# Fitting a nanobody to a Capnocytophaga YD repeat-containing protein

How can a binder cover greasy side chains without stranding the charged ones beside them? That is the problem posed by this YD repeat-containing protein from Capnocytophaga, whose strands mix hydrophobic residues with acids and bases. All structures and outcomes here are computed from a model, so the effects are plausible but untested.

Target sequence: MKELIFTFISLGALCSYAQNFPLRTDVQEAELNGKVKRVTEITTYEGNVFRGVDTTFCSFNEKGFVTESETRSLRFFHQDTIRKIIINVADYKKRRVVMTTYDTKGKEIDKKIKKTNEKGFPIEVEMIHNKTKRIKMFYHYDPKSCVVTITTDNKETRFKGLLSYDAEGRLLTEETYIDEQVRPINKLSYTYNRKGFEEKRVVETFFPNKDKRKLTYRYRYGTGGSATQIKQYEKGTLIYTSERKIEYY

Starting nanobody: QVQLQESGGGLVQAGSSLRLACAATGSIRIFFSMGWYRQAPGKQRGMVAIILFNGSTDYADSVKGRFTISRDNAKNTVYLQMNSLKPEDTATYYCHAGPLGFLAKDDFGYDYWGQGTQVTVSS

Predicted structure:
Amino acid sequence: MKELIFTFISLGALCSYAQNFPLRTDVQEAELNGKVKRVTEITTYEGNVFRGVDTTFCSFNEKGFVTESETRSLRFFHQDTIRKIIINVADYKKRRVVMTTYDTKGKEIDKKIKKTNEKGFPIEVEMIHNKTKRIKMFYHYDPKSCVVTITTDNKETRFKGLLSYDAEGRLLTEETYIDEQVRPINKLSYTYNRKGFEEKRVVETFFPNKDKRKLTYRYRYGTGGSATQIKQYEKGTLIYTSERKIEYY
Amino acid sequence: QVQLQESGGGLVQAGSSLRLACAATGSIRIFFSMGWYRQAPGKQRGMVAIILFNGSTDYADSVKGRFTISRDNAKNTVYLQMNSLKPEDTATYYCHAGPLGFLAKDDFGYDYWGQGTQVTVSS
């Protein structure tokens, strides 16, 4: 699992059949259960590439959707510590969610604006760097399958994302294509435990060099059935630990 | 896990050129942004140049017209061509990659950093 912020963009349902079912909630996508009001989460990164700590404060409405969150992100390097602040604010009346990233000095460096249709499925994401440089992405729902195609407004490099889902709205695969190529450059595959929480992720790269990695997830559960601890592993190596304090309605 | 590997640094005289490269290795997604930051001793790390997936660029004012960033999205590699180098360009240069926002999940949170490559420009 990643920070709750990233799940906003990917949590559209589902094929057009799935749009006849309730949209999966942010609570469901975050390895939480029940009527969650607030989560405080501390994630410690212990892997080989970097060390860091993320502290997230996240609020949900009674329907299980994020209303706002703040993440304070630290990354530890030899010469310095990099701090970022990431703010999510949802306005469901306007069908939009805005994620803004600020540097240590409070300067806006990145922004994402997700727009949804009336049923809550994403239709457009605009990504903005430094208030001036932008890319739009568009979600295309296949009326006959559980497949979502994502395209960009890019004039130079054509990009296509291909997402497939199970009948319950859980993401199964994610493929990335460039410039109308027949084969993807990468593919992610997801497996879930009996509680519906992500258990394994397979990450395949096909270009420029073939690679395959397996990530596994272990959970400690609270009395409400939410994950109170999450650990990610690769080949037995602990990559991160998340600890959560969960407040219910 | 993603690793960003910088190369191309070195010691040069003022007025010289260098070309930095950064390759993302491991099983990775395509990034929304890739770029370069630099840090001189006693200074804070600062943005040098950023290139987005669509080819759009952004530069620090101090390097505009002298530095050119480019990107090969299929290889997840970014390049920094540094021309007309000045002593004040002396720094450790760090590669950075930010996540692509339409992918459903990410392995390691928000972004990735390289370990840095030294560029030294003598008078």
């Amino acid at each position: 699992m990643k920070e709750l912020i990233f799940t906003f963009i990917s949590l559209g349902a589902l094929c057009s059949y799935a749009q006849n079912f309730p949209l999966r909630t942010d609570v469901q996508e975050a390895e939480l259960n029940g009527k969650v009001k607030r989560v405080t989460e501390i994630t410690t990164y212990e892997g080989n590439v970097f060390r860091g700590v993320d502290t997230t404060f996240c609020s949900f409405n009674e329907k299980g959707f994020v209303t706002e969150s703040e993440t304070r992100s630290l990354r530890f390097f030899h010469q310095d510590t990099i701090r970022k602040i990431i703010i999510n604010v949802a306005d469901y009346k306007k069908r939009r969610v805005v994620m803004t990233t600020y540097d240590t000095k409070g300067k806006e460096i990145d922004k994402k604006i997700k727009k949804t249709n009336e049923k809550g499925f994403p239709i457009e994401v605009e990504m903005i760097h430094n208030k001036t440089k932008r890319i739009k992405m568009f979600y295309h729902y296949d009326p006959k399958s559980c497949v979502v195609t994502i395209t960009t407004d890019n004039k130079e490099t054509r990009f296509k994302g291909l997402l497939s889902y199970d009948a319950e709205g859980r993401l199964l695969t994610e493929e990335t294509y460039i410039d109308e190529q027949v084969r993807p450059i990468n593919k992610l595959s997801y497996t879930y435990n009996r509680k519906g929480f992500e258990e394994k992720r397979v990450v395949e790269t096909f270009f420029p060099n073939k690679d395959k990695r397996k990530l596994t997830y272990r959970y400690r559960y609270g009395t409400g059935g939410s994950a109170t601890q999450i650990k990610q592993y690769e080949k037995g190596t602990l990559i991160y630990t998340s600890e959560r304090k969960i407040e219910y309605y | 896990q993603v690793q960003l590997q910088e190369s191309g640094g070195g010691l040069v005289q003022a007025g010289s050129s260098l070309r930095l490269a950064c390759a993302a290795t491991g099983s990775i997604r395509i990034f929304f942004s890739m770029g370069w930051y630099r840090q001189a001793p006693g200074k804070q790390r600062g943005m040098v140049a950023i290139i987005l997936f669509n080819g759009s660029t952004d530069y620090a004012d101090s390097v505009k017209g002298r530095f050119t960033i480019s990107r090969d999205n299929a290889k997840n590699t970014v390049y920094l061509q540094m021309n007309s180098l000045k002593p004040e360009d002396t720094a450790t240069y760090y590669c950075h990659a930010g996540p692509l926002g339409f992918l459903a999940k990410d392995d390691f949170g928000y972004d990735y950093w390289g370990q840095g490559t030294q560029v030294t420009v003598s008078s």

Residues are numbered sequentially along each chain, not by an antibody scheme. Every mutation is in the nanobody and is made on the baseline, the best design so far.

## Side chains of CDR3 and CDR1

Can F108W be regarded as beneficial for engaging the target? F108, in CDR3, has no steady contact with it.

Prediction: No, it is inconsequential. Tryptophan finds no lasting partner either, so its larger ring seems to add nothing. The baseline stands.

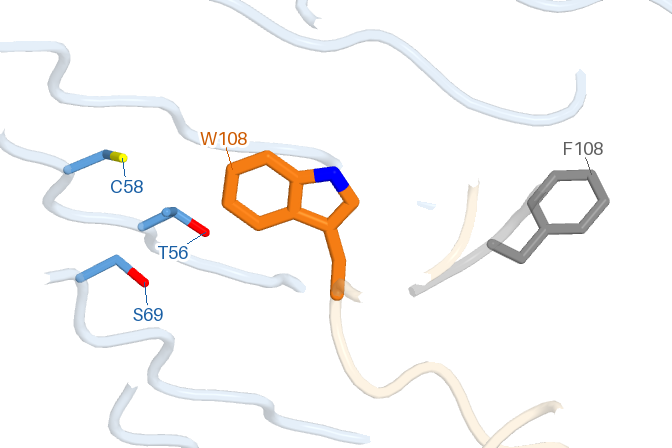
F108W near target T56, C58 and S69, with the old side chain overlaid in gray, the new one in orange and target residues in blue. These views use one predicted model apiece and draw its polar contacts as dashes; the description keeps to bonds found in a majority of the models.

Does the F108I mutant, which trades the same unengaged ring for a branched aliphatic group, outperform the baseline at binding?

Prediction: No, they perform alike, and F108 stays. Isoleucine also lacks steady contact. Elsewhere, binder D106 gains a salt bridge with target R201 and binder L52 meets target I135, while binder N54 loses its hydrogen bond to the backbone of target R134. The shape of a hydrophobic group at 108 appears to matter little.

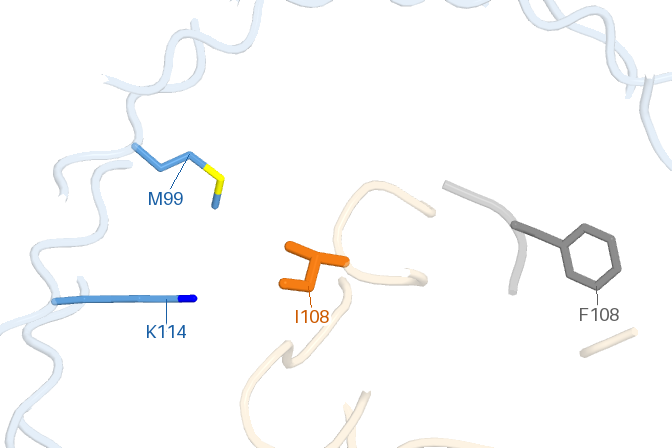
F108I, with target M99 and K114.

Which direction does binding move with F32L? This CDR1 phenylalanine rests against target M127, H129 and I135.

Prediction: Nowhere; it stays flat, and the mutation is dropped. Leucine keeps only target M127, but binder L52 now reaches target I135 and binder Q39 meets target D80, which may offset the loss.

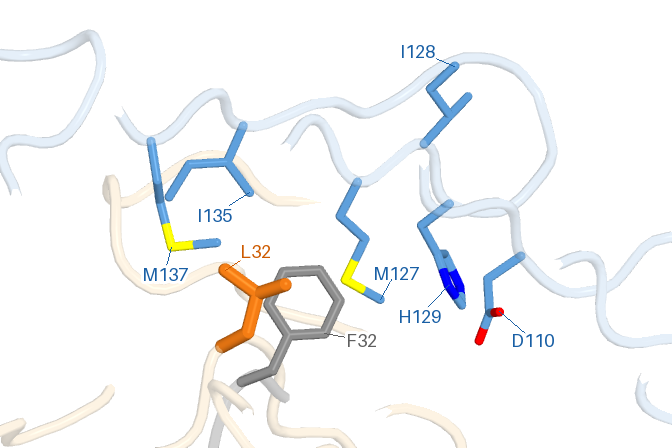
F32L, with target M127, I128, H129 and I135.

Does R29I help the nanobody engage the target? In CDR1, R29 forms a salt bridge with target E174 and lies against L188, but also sits near the like charge of target R201.

Prediction: No, it makes no real difference, and R29 remains. Isoleucine has no steady contact, the pose shifts, and binder I28 meets target F207. Losing an attraction and a repulsion together may roughly cancel out.

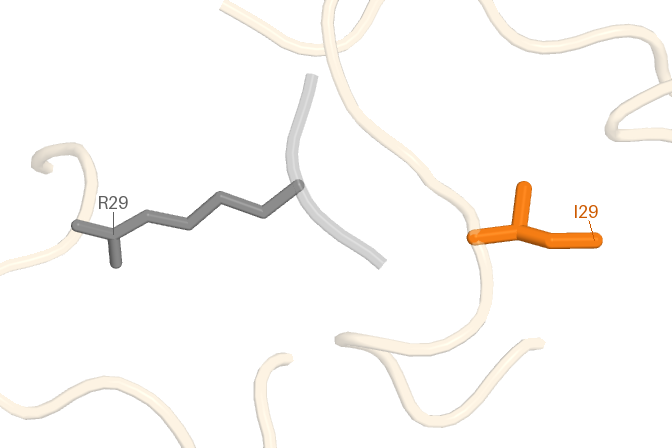
R29I, with no target residue near enough to be drawn.

## CDR3 against the target's strands

Does the F102L mutant bind better than the baseline? F102, in CDR3, sits on a hydrophobic patch formed by target M137, I150 and F159.

Prediction: No, the two are comparable, so F102 is retained. Leucine gives up target I150 but holds M137 and F159, and binder D107 picks up target M1. A smaller nonpolar group apparently covers enough of the patch.

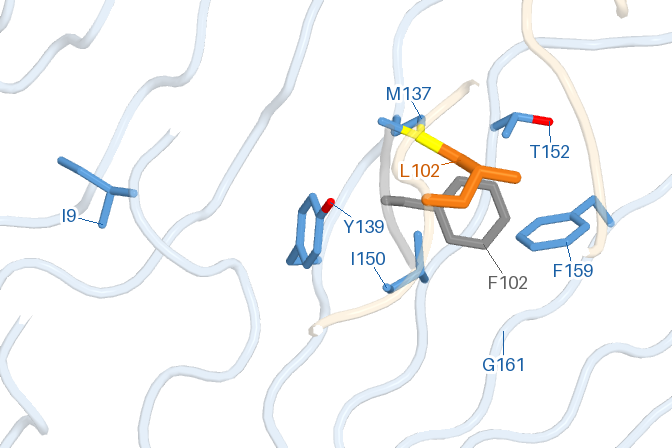
F102L, with target M137, Y139, I150 and F159.

Which way does binding go with G101L? The neighboring glycine only grazes target K112, M127 and M137.

Prediction: Upward, and this mutant becomes the baseline. Leucine settles against target I135, M137 and F159, while the pose shifts and binder I30 leaves target F159. The gain probably comes from burying hydrophobic surface that glycine, having no side chain, cannot cover.

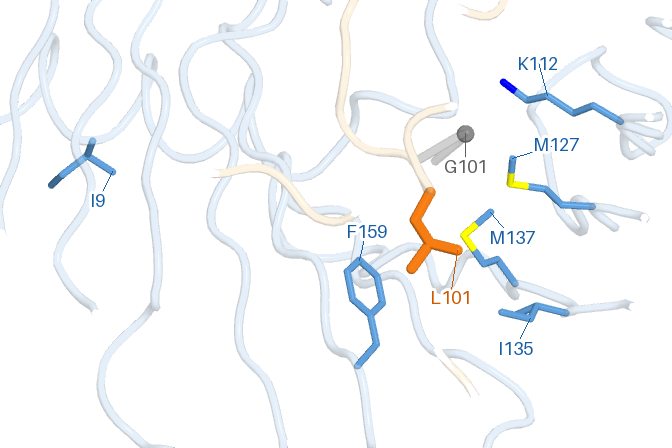
G101L, with target K112, M127, I135, M137 and F159.

## CDR1 and the flank of CDR3

Can F31P be considered beneficial for engagement? F31, in CDR1, makes no lasting contact with the target.

Prediction: No, it is neutral and is not kept. Proline makes none either. Binder R29 regains its salt bridge with target E174, binder I30 returns to target F159, and the backbone of binder F53 hydrogen-bonds to target N154. These contacts do not explain the unchanged result.

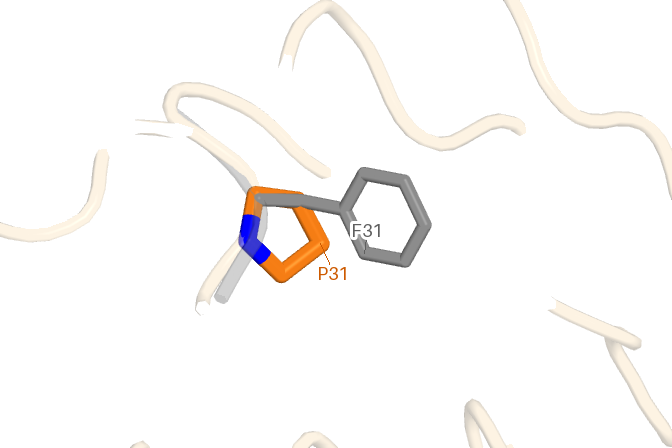
F31P, with no target residue within drawing range.

Does the K105Y mutant outperform the baseline? K105, in CDR3, lies along target Y190 and forms a salt bridge with target E198.

Prediction: No, it underperforms, and K105 stays. Tyrosine merely brushes target R201, although binder I28 gains target P208. Lysine likely suits this spot because its carbon chain can lie on an aromatic ring while its charged tip reaches an acid.

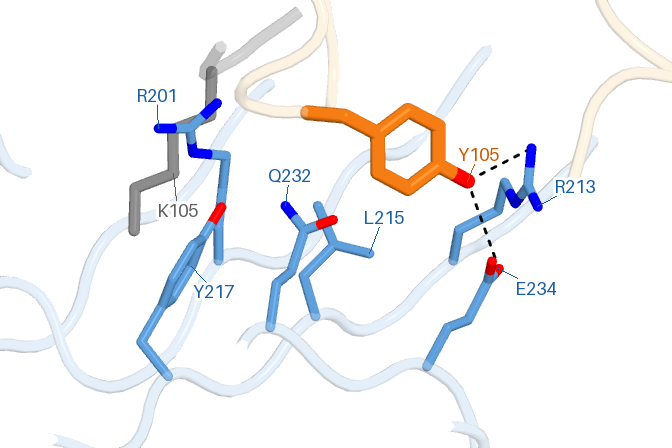
K105Y, with target R201, R213, L215 and Y217.

Which direction does binding take with R29M? In the baseline carrying L101, R29 makes only glancing contact with target N186 and L188.

Prediction: Sharply upward, and M29 joins L101 in the new baseline. Methionine nestles against target I178 and F207 as the pose shifts. Binder N76 also reaches target F207, binder Q39 hydrogen-bonds to target D80, and binder K105 presses against target E198, while binder I30 leaves target I185.

Removing the charge is probably not the whole story, since R29I did that without benefit. Methionine's longer, flexible chain may reach surface that isoleucine cannot, though isoleucine was tried without L101, so the comparison is imperfect.

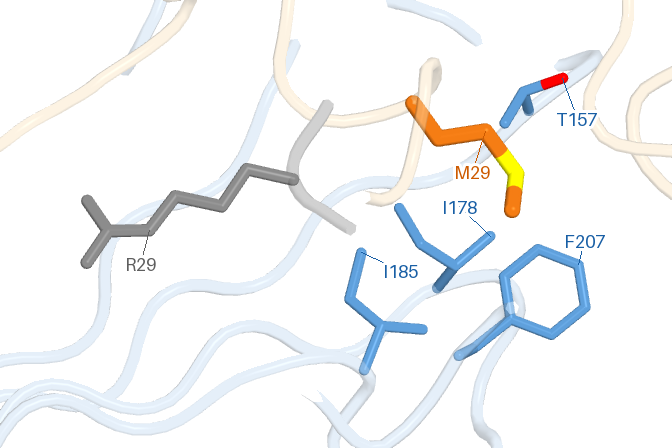
R29M, with target T157, I178, I185 and F207.

Is S27R beneficial for engaging the target? In the current baseline, this CDR1 serine shares a backbone-to-backbone hydrogen bond with target F207.

Prediction: No, it is strongly detrimental and is discarded. Arginine lies against target V203 and T205, and the backbone bond is gone. The pose shifts, and despite some new contacts, binder M29, Q39 and R45 lose target I178, D80 and I82, respectively. The bulky side chain may pull CDR1 out of the position that suits M29.

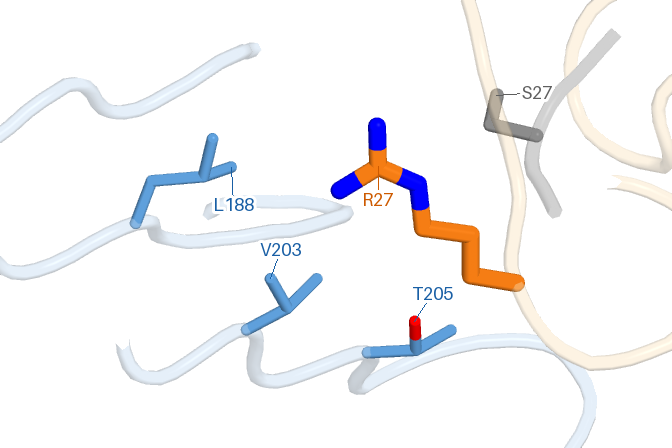
S27R, with target L188, V203 and T205.

## CDR2 and CDR3

Does the D58W mutant surpass the baseline at binding? D58, in CDR2, hydrogen-bonds to N130 in a target loop.

Prediction: No, it falls far short, and D58 is retained. Tryptophan leans on target H129 and K133 but forfeits the hydrogen bond. Binder F32, L52 and F53 lose target I128, H129 and T157, respectively, though a few contacts form elsewhere. The large ring seems to displace neighboring packing as well as a polar partner.

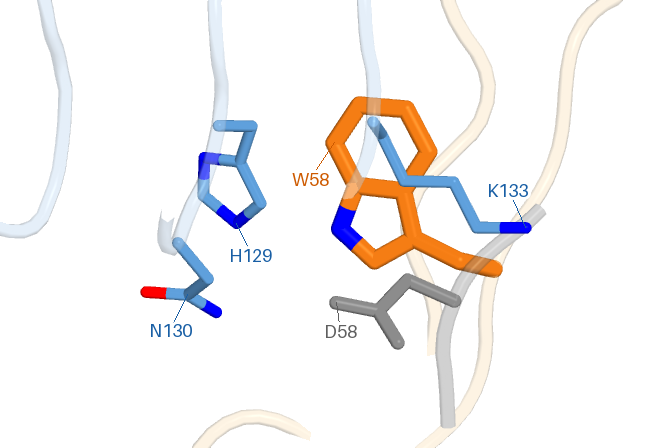
D58W, with target H129, N130 and K133.

Where does binding move with F108E? In this baseline, F108 of CDR3 just skims target D54.

Prediction: Steeply downward, so the baseline holds. Glutamate has no steady partner, and the pose shifts. Some new packing appears, but binder M29, L52 and D58 lose target I178, H129 and N130, respectively.

Local contacts do not account for so large a drop. Another negative charge beside binder D106 and D107 may unsettle the loop, which would fit the tolerance of uncharged tryptophan and isoleucine, although those were tried on the starting design.

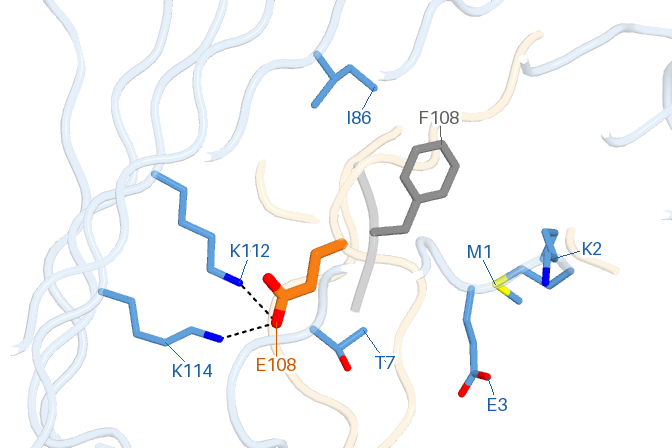
F108E, with target residues including E3, I86, K112 and K114.

Can F102Y be regarded as beneficial? Binder F102 now sits among target M137, Y139, I150, F159, L163 and E174.

Prediction: No, it is severely detrimental, and F102 stays. Tyrosine leaves this pocket for target L188. The pose shifts, with binder I30 gaining target F159 and I185 but binder M29, Q39 and R45 losing contacts. Since leucine was tolerated on the starting design, the likely trouble is fitting an added polar hydroxyl into a mostly nonpolar space.

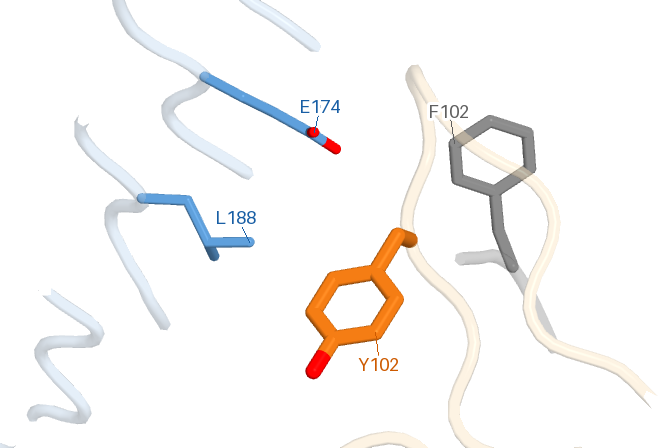
F102Y, with target E174 and L188.

Does the F53Y mutant outdo the baseline? F53, in CDR2, contacts target N154, T157, F159 and I178.

Prediction: No, it binds less well and is not adopted. Tyrosine keeps target F159, meets I135 and hydrogen-bonds to T152, but leaves its other partners. Binder N54 loses its bond to the backbone of target R134, and binder F102 trades target Y139 and L163 for G161. The new hydrogen bond apparently does not repay the rearrangement.

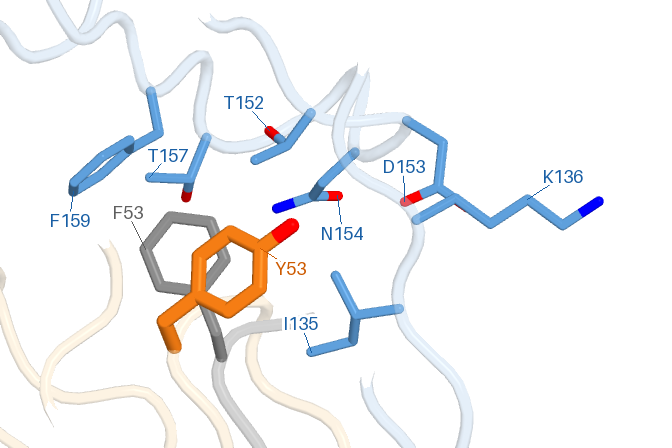
F53Y, with target I135, T152, N154, T157 and F159.

## The resulting interface

The best design carries G101L and R29M. It is predicted to bind far better than the starting nanobody, with a confidently modelled interface.

Final sequence: QVQLQESGGGLVQAGSSLRLACAATGSIMIFFSMGWYRQAPGKQRGMVAIILFNGSTDYADSVKGRFTISRDNAKNTVYLQMNSLKPEDTATYYCHAGPLLFLAKDDFGYDYWGQGTQVTVSS

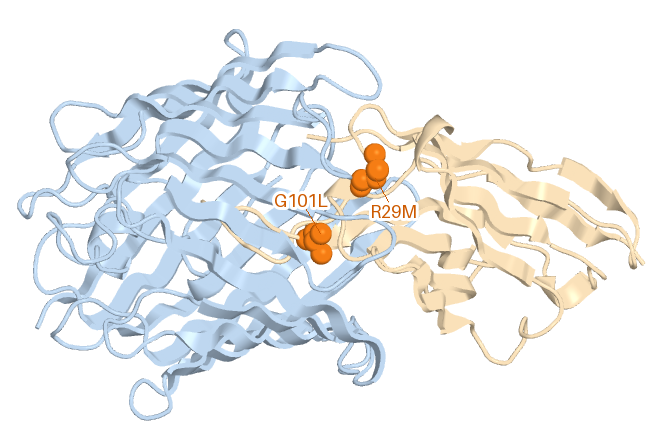
The whole final complex, with the target in pale blue, the binder in pale orange and the side chains that differ from the start as orange spheres.

What does this target want from a binder? The predictions favor nonpolar coverage of its strands: leucine at binder 101 against target I135, M137 and F159, flanked by phenylalanines at binder 53 and 102. They also favor methionine at binder 29, reaching target I178 and F207.

Around that core, they favor keeping small S27 beside the backbone of target F207, D58 bonded to target N130, and K105 against target Y190 and E198. The modelled interface also has salt bridges from binder R45, D106, D107 and D111 to target D80, R201, K112 and K84, respectively, though none was tested by mutating it.

Binder positions 31 and 32 tolerate the substitutions tried, and 108 accepts other hydrophobic groups. The predictions argue against tyrosine at 53, 102 or 105, arginine at 27, tryptophan at 58 and glutamate at 108.